The target is protein GrpE from a Planctomycetota bacterium: MPTPEPKPAPENEPQDAAQDQDQSNAPEADASAEDMVISAAEFAALKREAAEWKERCARSQAEFDNVRKRLRKEADEAGTRGVVRFVKPILGELDNLGRALASANPESFALFAQGVSMIQTSLQSVLANAGIETIPCEGLFDPAVHEAIAEQDSDLPRGTIVQVHRAGYRLKEQLVRAAQVVVSKGAEKPAG

The starting minibinder is: SSIAEIKRRLQRARSREELLRILRELIRVLVRMFERIADIIEREIRRLRGDPGNSEKYREDVENYNIIRRVIRLLRDIIDILDRIIRS

Modelled complex:
């Protein structure tokens, strides 16, 4: 008698209580047989396949997350090593300043000031070696790297920098802070 | 609150921003200490001002004061540089 066709359960309903419909001893190919749910063996195979699929997805997601974590950690460690290489020479000169302070003597400020001046020079060299450089302030005002905060009368040509109010800096090729400068109004010509 | 404590924190730091912020804090402590020295020298300068018997010592104290003020300025500039690096 006719070929029965297993029929999946409706998609909208949970399969928590799979229908354990017993196949009758009758022929199985009619419309009733088509309403028969998946056999117990087929249902068990589907459940194993779904469990294996779910486990494969979980393993793949965990592996993906581990790779993502490792890449993020490697980037953070490289950035930290670069910062440590930047900080260590500066810290060395700050330690020297601290030692100079510990040896300060009100009766002998000249020796203290001389020591501080030498450490200041070393610290400037350390900053330069780290790529921190002062903005040159000789010659004409350059709005790319200077900020004019005032003008004054001067014998120098108009727009010439006559005073540095605050040093400017760049880190390698990036401007960190513009120099604040006073520029010349130009030489005043005699009235007559 | 000592420089040694700040240095220990710096050695334990594990991130770029943490390292730079600890360094900035150390520099701020040094700035305050150097400002106290500058204040001591400035008071001595005021005491010696207008005393012709001490004109040499007056000039020495002024020179020493200016040296200390220059290092304070450099340290403050480094703080400003660090602030801009941290924000970038």
């Amino acid at each position: 008698m006719p070929t029965p066709e297993p029929k999946p359960a409706p998609e909208n309903e949970p399969q928590d209580a799979a229908q354990d419909q017993d196949q009758s001893n009758a022929p199985e190919a009619d419309a009733s047989a088509e309403d028969m749910v998946i056999s117990a063996a087929e249902f068990a195979a589907l459940k194993r396949e779904a469990a294996e699929w779910k486990e494969r997805c979980a393993r793949s997601q965990a592996e993906f997350d581990n790779v993502r974590k490792r890449l993020r950690k490697e980037a953070d460690e490289a950035g930290t090593r670069g910062v440590v290489r930047f900080v260590k020479p500066i810290l060395g000169e700050l330690d020297n300043l601290g030692r100079a302070l510990a040896s300060a003597n009100p009766e002998s400020f000249a020796l203290f000031a001389q020591g501080v001046s030498m450490i200041q020079t070393s610290l400037q060299s350390v900053l330069a070696n780290a790529g921190i450089e002062t903005i040159p302030c000789e010659g004409l005002f350059d709005p790319a790297v200077h900020e004019a905060i005032a003008e004054q009368d001067s014998d120098l040509p108009r727009g010439t920098i006559v005073q540095v109010h605050r040093a400017g800096y760049r880190l390698k090729e990036q401007l960190v802070r513009a120099a604040q400068v006073v520029v010349s109004k130009g030489a005043e010509k005699p009235a007559g | 609150s000592s420089i040694a404590e700040i240095k220990r924190r710096l050695q334990r730091a594990r991130s770029r921003e943490e390292l730079l912020r600890i360094l900035r804090e150390l520099i701020r402590v040094l700035v305050r200490m150097f400002e106290r020295i500058a204040d001591i020298i400035e008071r001595e300068i005021r005491r010696l001002r207008g005393d012709p018997g001490n004109s040499e010592k007056y000039r020495e104290d002024v020179e020493n004061y200016n040296i200390i003020r220059r290092v304070i300025r450099l340290l403050r500039d480094i703080i400003d540089i660090l602030d801009r690096i941290i924000r970038s």

All structures and binding outcomes here are computed predictions, not measurements.

## Trial 1: Asn64

Binder Asn64, on helix 2, rests against target Ala113. Does isoleucine in place of Asn64 reduce the binder's affinity for the target?

Prediction: Yes, affinity seems to decrease. Isoleucine touches target Phe109, Ala110 and Ala113, but binder Ile40 loses target Phe109 and binder Ile68 loses target Val116. The branched side chain may disturb nearby packing. The starting design remains the reference, the best design so far.

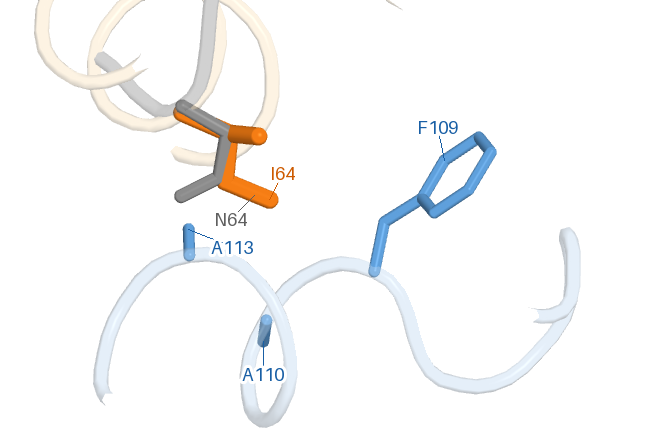
Isoleucine (orange) in place of Asn64 (gray), with target Phe109, Ala110 and Ala113 in blue. Only one of the repeated predictions is pictured each time, with dashes for its possible hydrogen bonds; a bond that most other predictions lack is treated as absent in the text.

## Trial 2: Glu44

Binder Glu44, on helix 1, has no stable target contact. Is the variant with alanine in place of Glu44 predicted to bind more strongly?

Prediction: No, it appears to bind more weakly. Alanine also lacks a partner, the binder shifts, and its Ile85 loses target Leu171. Local contacts do not explain the decline.

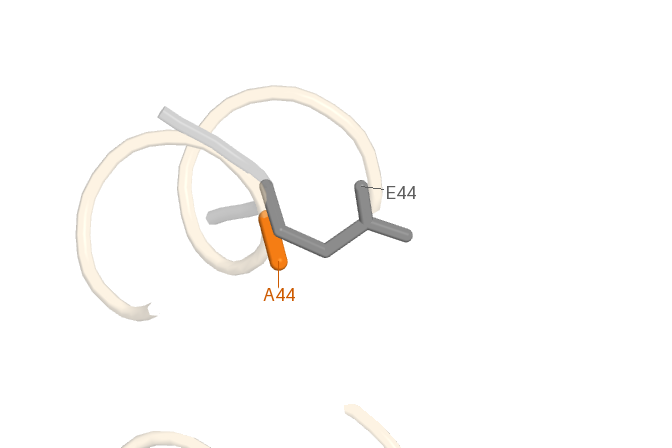
Alanine in place of Glu44, with no target residue nearby.

## Trial 3: Asp77

Binder Asp77, on helix 2, packs against and hydrogen-bonds to target Tyr169, and forms a salt bridge with target Arg177. Does tyrosine in place of Asp77 strengthen or weaken the complex?

Prediction: It weakens the modelled complex greatly, and the binder can no longer be placed reliably. A bulky, neutral ring cannot keep the salt bridge and probably fits this polar site poorly.

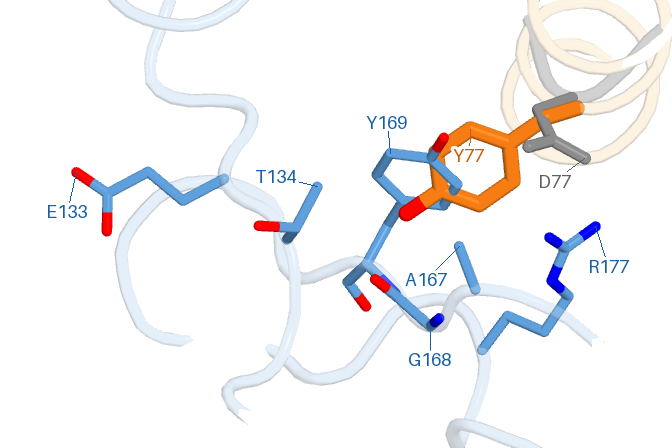
Tyrosine in place of Asp77, overlaid on the earlier pose, with target residues including Tyr169 and Arg177.

## Trial 4: Arg84

Binder Arg84, late in helix 2, lies against target Val176 and Arg177 and hydrogen-bonds to that valine's backbone. Does phenylalanine in place of Arg84 reduce affinity?

Prediction: No, affinity seems to increase, and this variant becomes the reference. The ring packs against target Gln174 and Val176, although the hydrogen bond goes and binder Ile81 loses target Val176. Aromatic packing, or removing a positive charge beside target Arg177, may outweigh those losses.

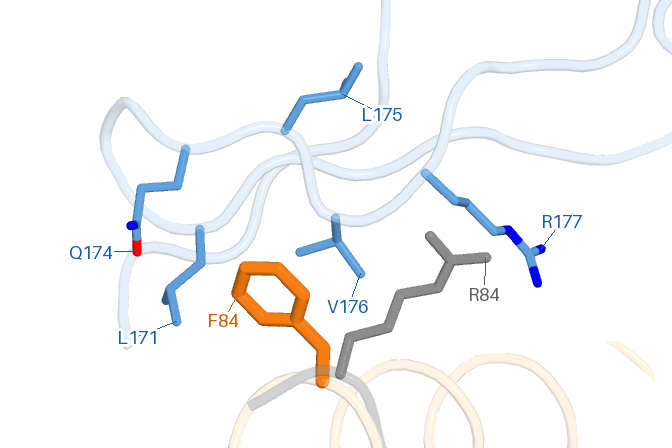
Phenylalanine in place of Arg84, with target residues including Gln174, Val176 and Arg177.

## Trial 5: Ile3

Binder Ile3, early in helix 1, makes no lasting contact with the target. Is the variant with leucine in place of Ile3 predicted to bind more strongly?

Prediction: No, it appears comparable, so the reference stands. The pose changes, but leucine finds no partner either, which may be why the replacement matters little.

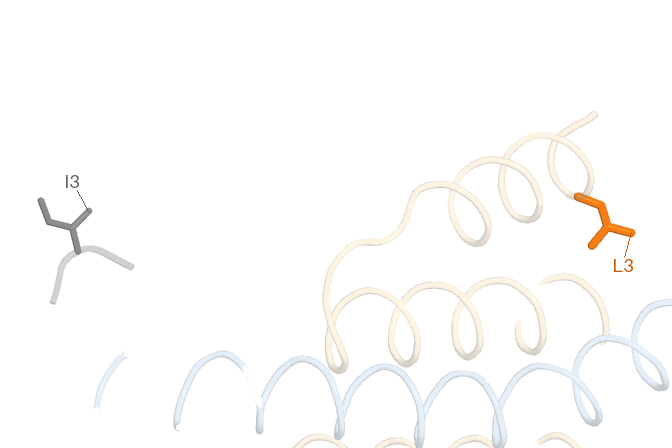
Leucine in place of Ile3, with the old binder overlaid on the new pose and no target residue nearby.

## Trial 6: Ile85

Binder Ile85, on helix 2, touches target Phe86 and Leu171. Does valine in place of Ile85 strengthen or weaken the complex?

Prediction: It does neither, and isoleucine stays. The shorter valine reaches only target Phe86. The binder shifts and its Leu30 meets target Leu97, possibly compensating.

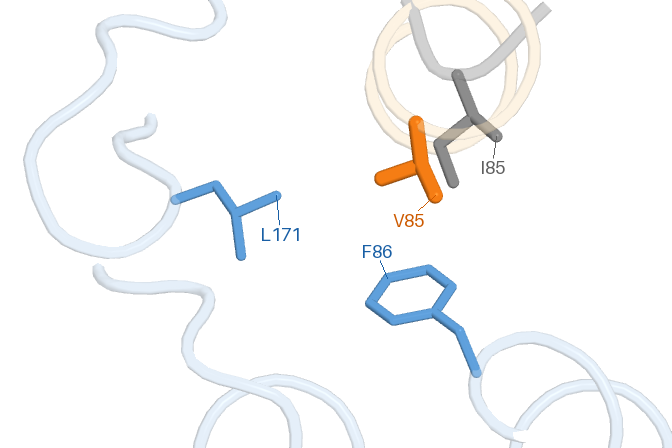
Valine in place of Ile85, with target Phe86 and Leu171 and the old binder overlaid on the new pose.

## Trial 7: Arg36

Binder Arg36, on helix 1, has no consistent target partner. Does glutamine in place of Arg36 reduce affinity?

Prediction: No, affinity seems to increase, and glutamine joins Phe84 in the reference. It makes no stable contact in this trial either, so contacts do not explain the gain. Reduced positive charge is one possible cause.

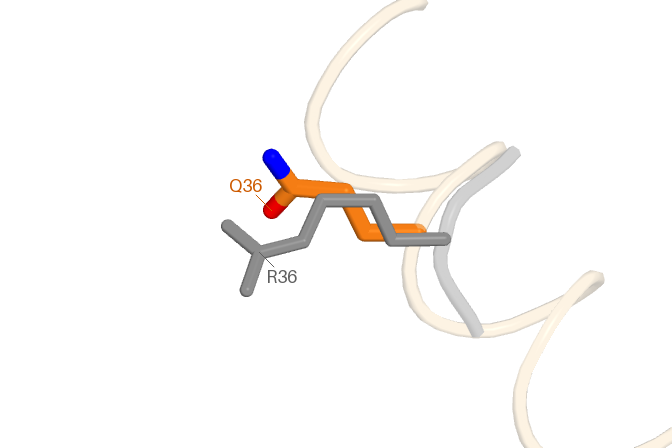
Glutamine in place of Arg36, with no target residue nearby.

## Trial 8: Ile68

Binder Ile68, within helix 2, packs against target Phe112 and Val116. Is the variant with proline in place of Ile68 predicted to bind more strongly?

Prediction: No, it appears to bind far more weakly and is discarded. Proline only grazes target Val116, the pose changes, and contacts along binder helix 1 rearrange. Lacking a backbone amide hydrogen, proline probably distorts helix 2 as well as giving up hydrophobic packing.

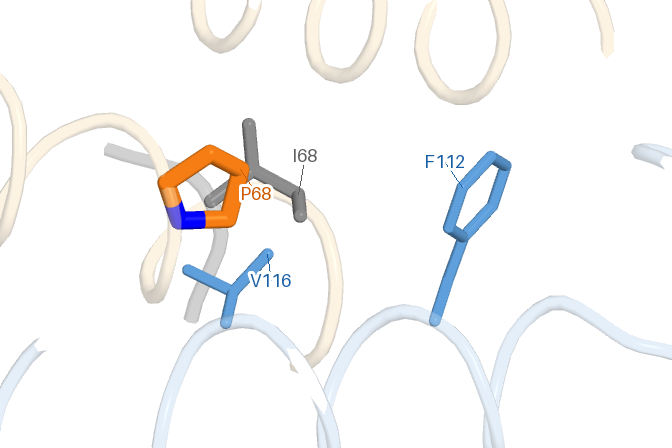
Proline in place of Ile68, with target Phe112 and Val116.

## Trial 9: Lys7

Binder Lys7, on helix 1, touches target Leu91 and Asp95, forming a salt bridge with the latter. Does arginine in place of Lys7 strengthen or weaken the complex?

Prediction: It does neither, and lysine stays. Arginine keeps the charge but holds neither contact, suggesting that this salt bridge contributes little.

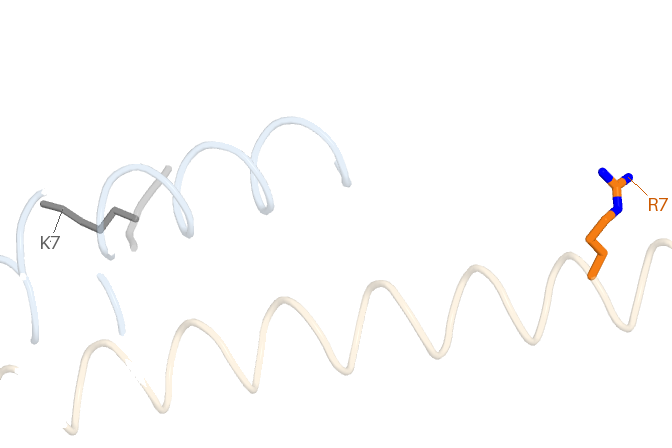
Arginine in place of Lys7, with the old binder overlaid on the new pose and no target residue nearby.

## Trial 10: Arg73

Binder Arg73, on helix 2, lacks a stable target contact. Does threonine in place of Arg73 reduce affinity?

Prediction: No, affinity seems steady, and the reference is unchanged. Threonine makes no lasting contact either, so the position is probably peripheral.

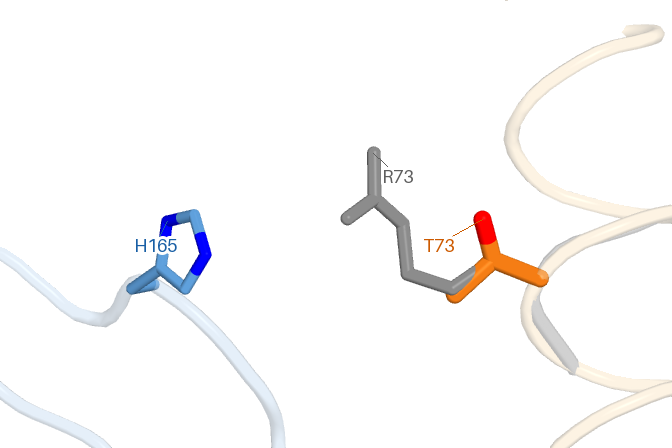
Threonine in place of Arg73, with target His165.

## Trial 11: Asn64

Binder Asn64 still rests against target Ala113. Is the variant with serine in place of Asn64 predicted to bind more strongly?

Prediction: Yes, it appears to bind more strongly and becomes the reference. Serine touches target Phe109 and hydrogen-bonds to the backbone of target Ala110. Elsewhere, binder Leu19 gains target Leu71, binder Ile40 loses target Phe109, and binder Glu18 nears the like-charged target Glu74. Isoleucine here also reaches Phe109 yet fares worse, so serine's small size and hydrogen bond are the likelier advantages.

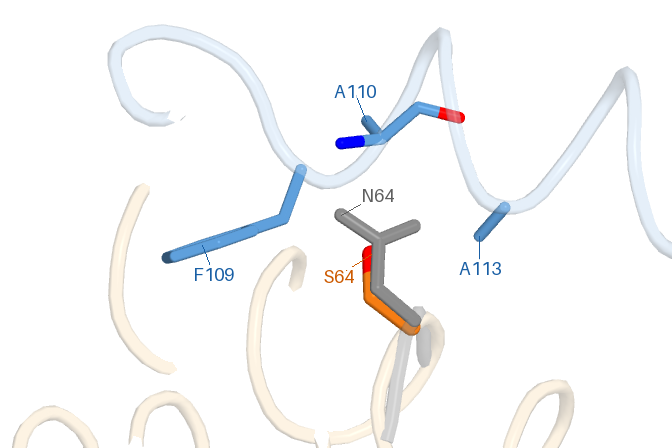
Serine in place of Asn64, with target Phe109, Ala110 and Ala113 and the old binder overlaid on the new pose.

## Trial 12: Ile27

Binder Ile27, on helix 1, sits against target Leu94. Does histidine in place of Ile27 strengthen or weaken the complex?

Prediction: It does neither, and isoleucine stays. Histidine has no stable partner, and the binder shifts. Its Arg16 and Leu19 lose target Val83 and Leu71 respectively, while its Ile3 gains target Leu94 and Asp95 and its Ile6 gains target Leu91. Binder Glu18 also leaves target Glu74. These changes may cancel out.

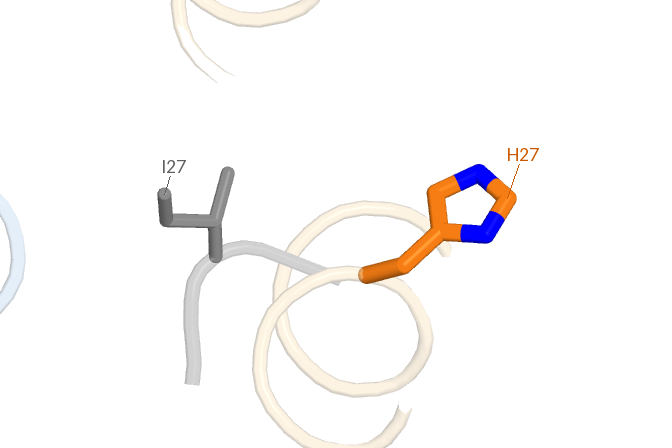
Histidine in place of Ile27, with the old binder overlaid on the new pose and no target residue nearby.

## Trial 13: Ser15

Binder Ser15, on helix 1, just brushes target Ala78. Does aspartate in place of Ser15 reduce affinity?

Prediction: No, affinity seems steady, and the reference stands. Aspartate loses that contact, which is probably too light to matter.

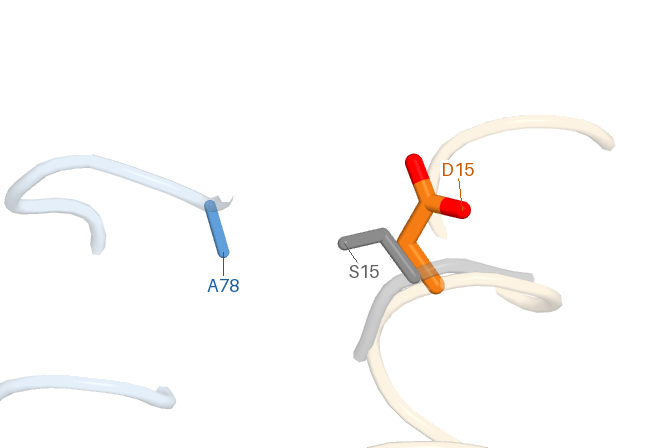
Aspartate in place of Ser15, with target Ala78.

## Trial 14: Ile37

Binder Ile37, on helix 1, lies among target Trp53, Phe109 and Phe112. Is the variant with valine in place of Ile37 predicted to bind more strongly?

Prediction: No, it appears comparable and is not kept. Valine retains only target Phe112, but binder Ile40 regains target Phe109, perhaps making up the difference.

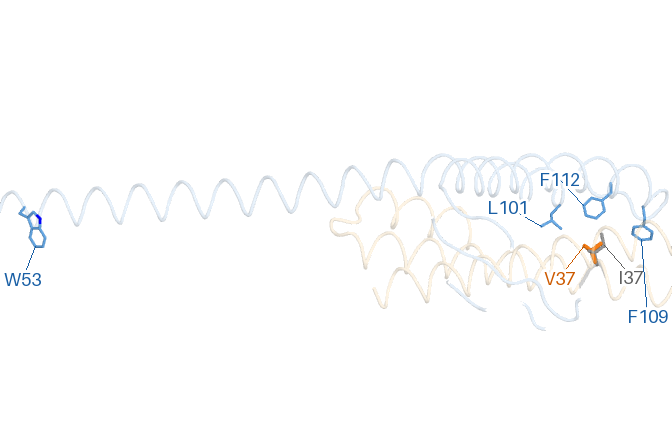
Valine in place of Ile37, with target Trp53, Leu101, Phe109 and Phe112.

## Trial 15: Arg47

Binder Arg47, late in helix 1, touches target Glu42. Does methionine in place of Arg47 strengthen or weaken the complex?

Prediction: It does neither, and arginine stays. Methionine loses the contact, and binder Leu19 and Ile22 lose some packing. A new hydrogen bond from binder Lys57 to the backbone of target Glu107 may offset this.

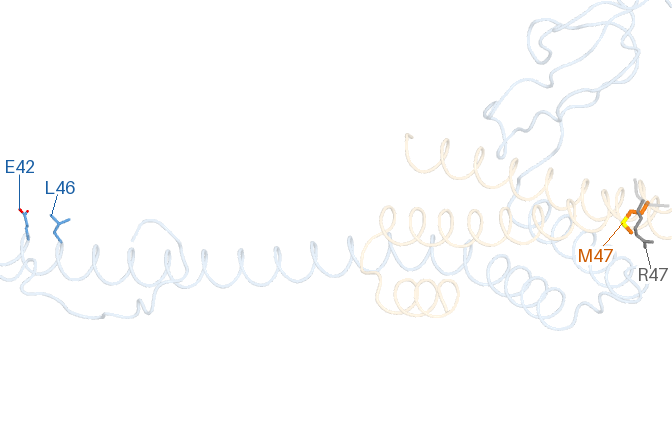
Methionine in place of Arg47, with target Glu42 and Leu46.

## What the predictions favor

The best design carries Gln36, Ser64 and Phe84 and is predicted to bind far more strongly than the starting design: SSIAEIKRRLQRARSREELLRILRELIRVLVRMFEQIADIIEREIRRLRGDPGNSEKYREDVESYNIIRRVIRLLRDIIDILDFIIRS

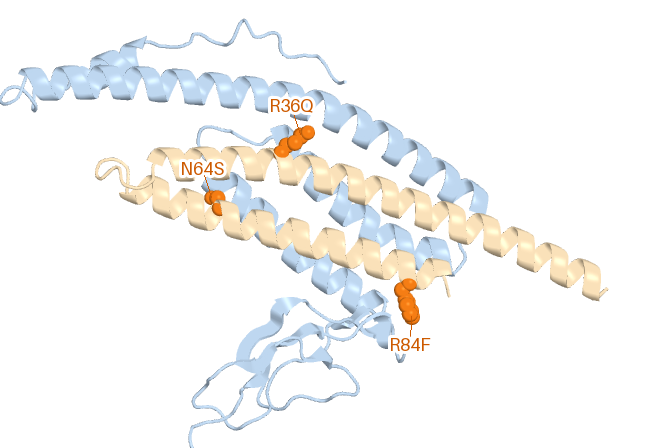
The final complex, with the target pale blue, the binder pale orange and the replaced side chains as orange spheres.

The predictions favor a helical binder with a long hydrophobic face. On helix 1, Leu19, Leu23, Leu26 and Leu30 cover a target surface that includes Phe64, Leu71, Val87 and Leu94, while binder Phe34 and Ile37 meet target Phe112. On helix 2, Ile68, Val71, Leu74, Ile78 and Ile81 extend the packing across target Val116, Leu123, Leu127 and Ile132. Most of these roles are read from the modelled structure alone.

Beside that face, binder Asp77 and Asp80 pair with target Arg177, and Asp80 also with target Arg166. The trials favor keeping the acid at binder position 77, with a small hydrogen-bond donor at 64, an aromatic ring at 84 and neutral glutamine at 36, which touches target Arg56 in the final model.

The predictions argue most against proline at 68 and tyrosine at 77, and also against isoleucine at 64 and alanine at 44. The replacements tried at 3, 7, 15, 27, 37, 47, 73 and 85 are tolerated but bring no predicted gain.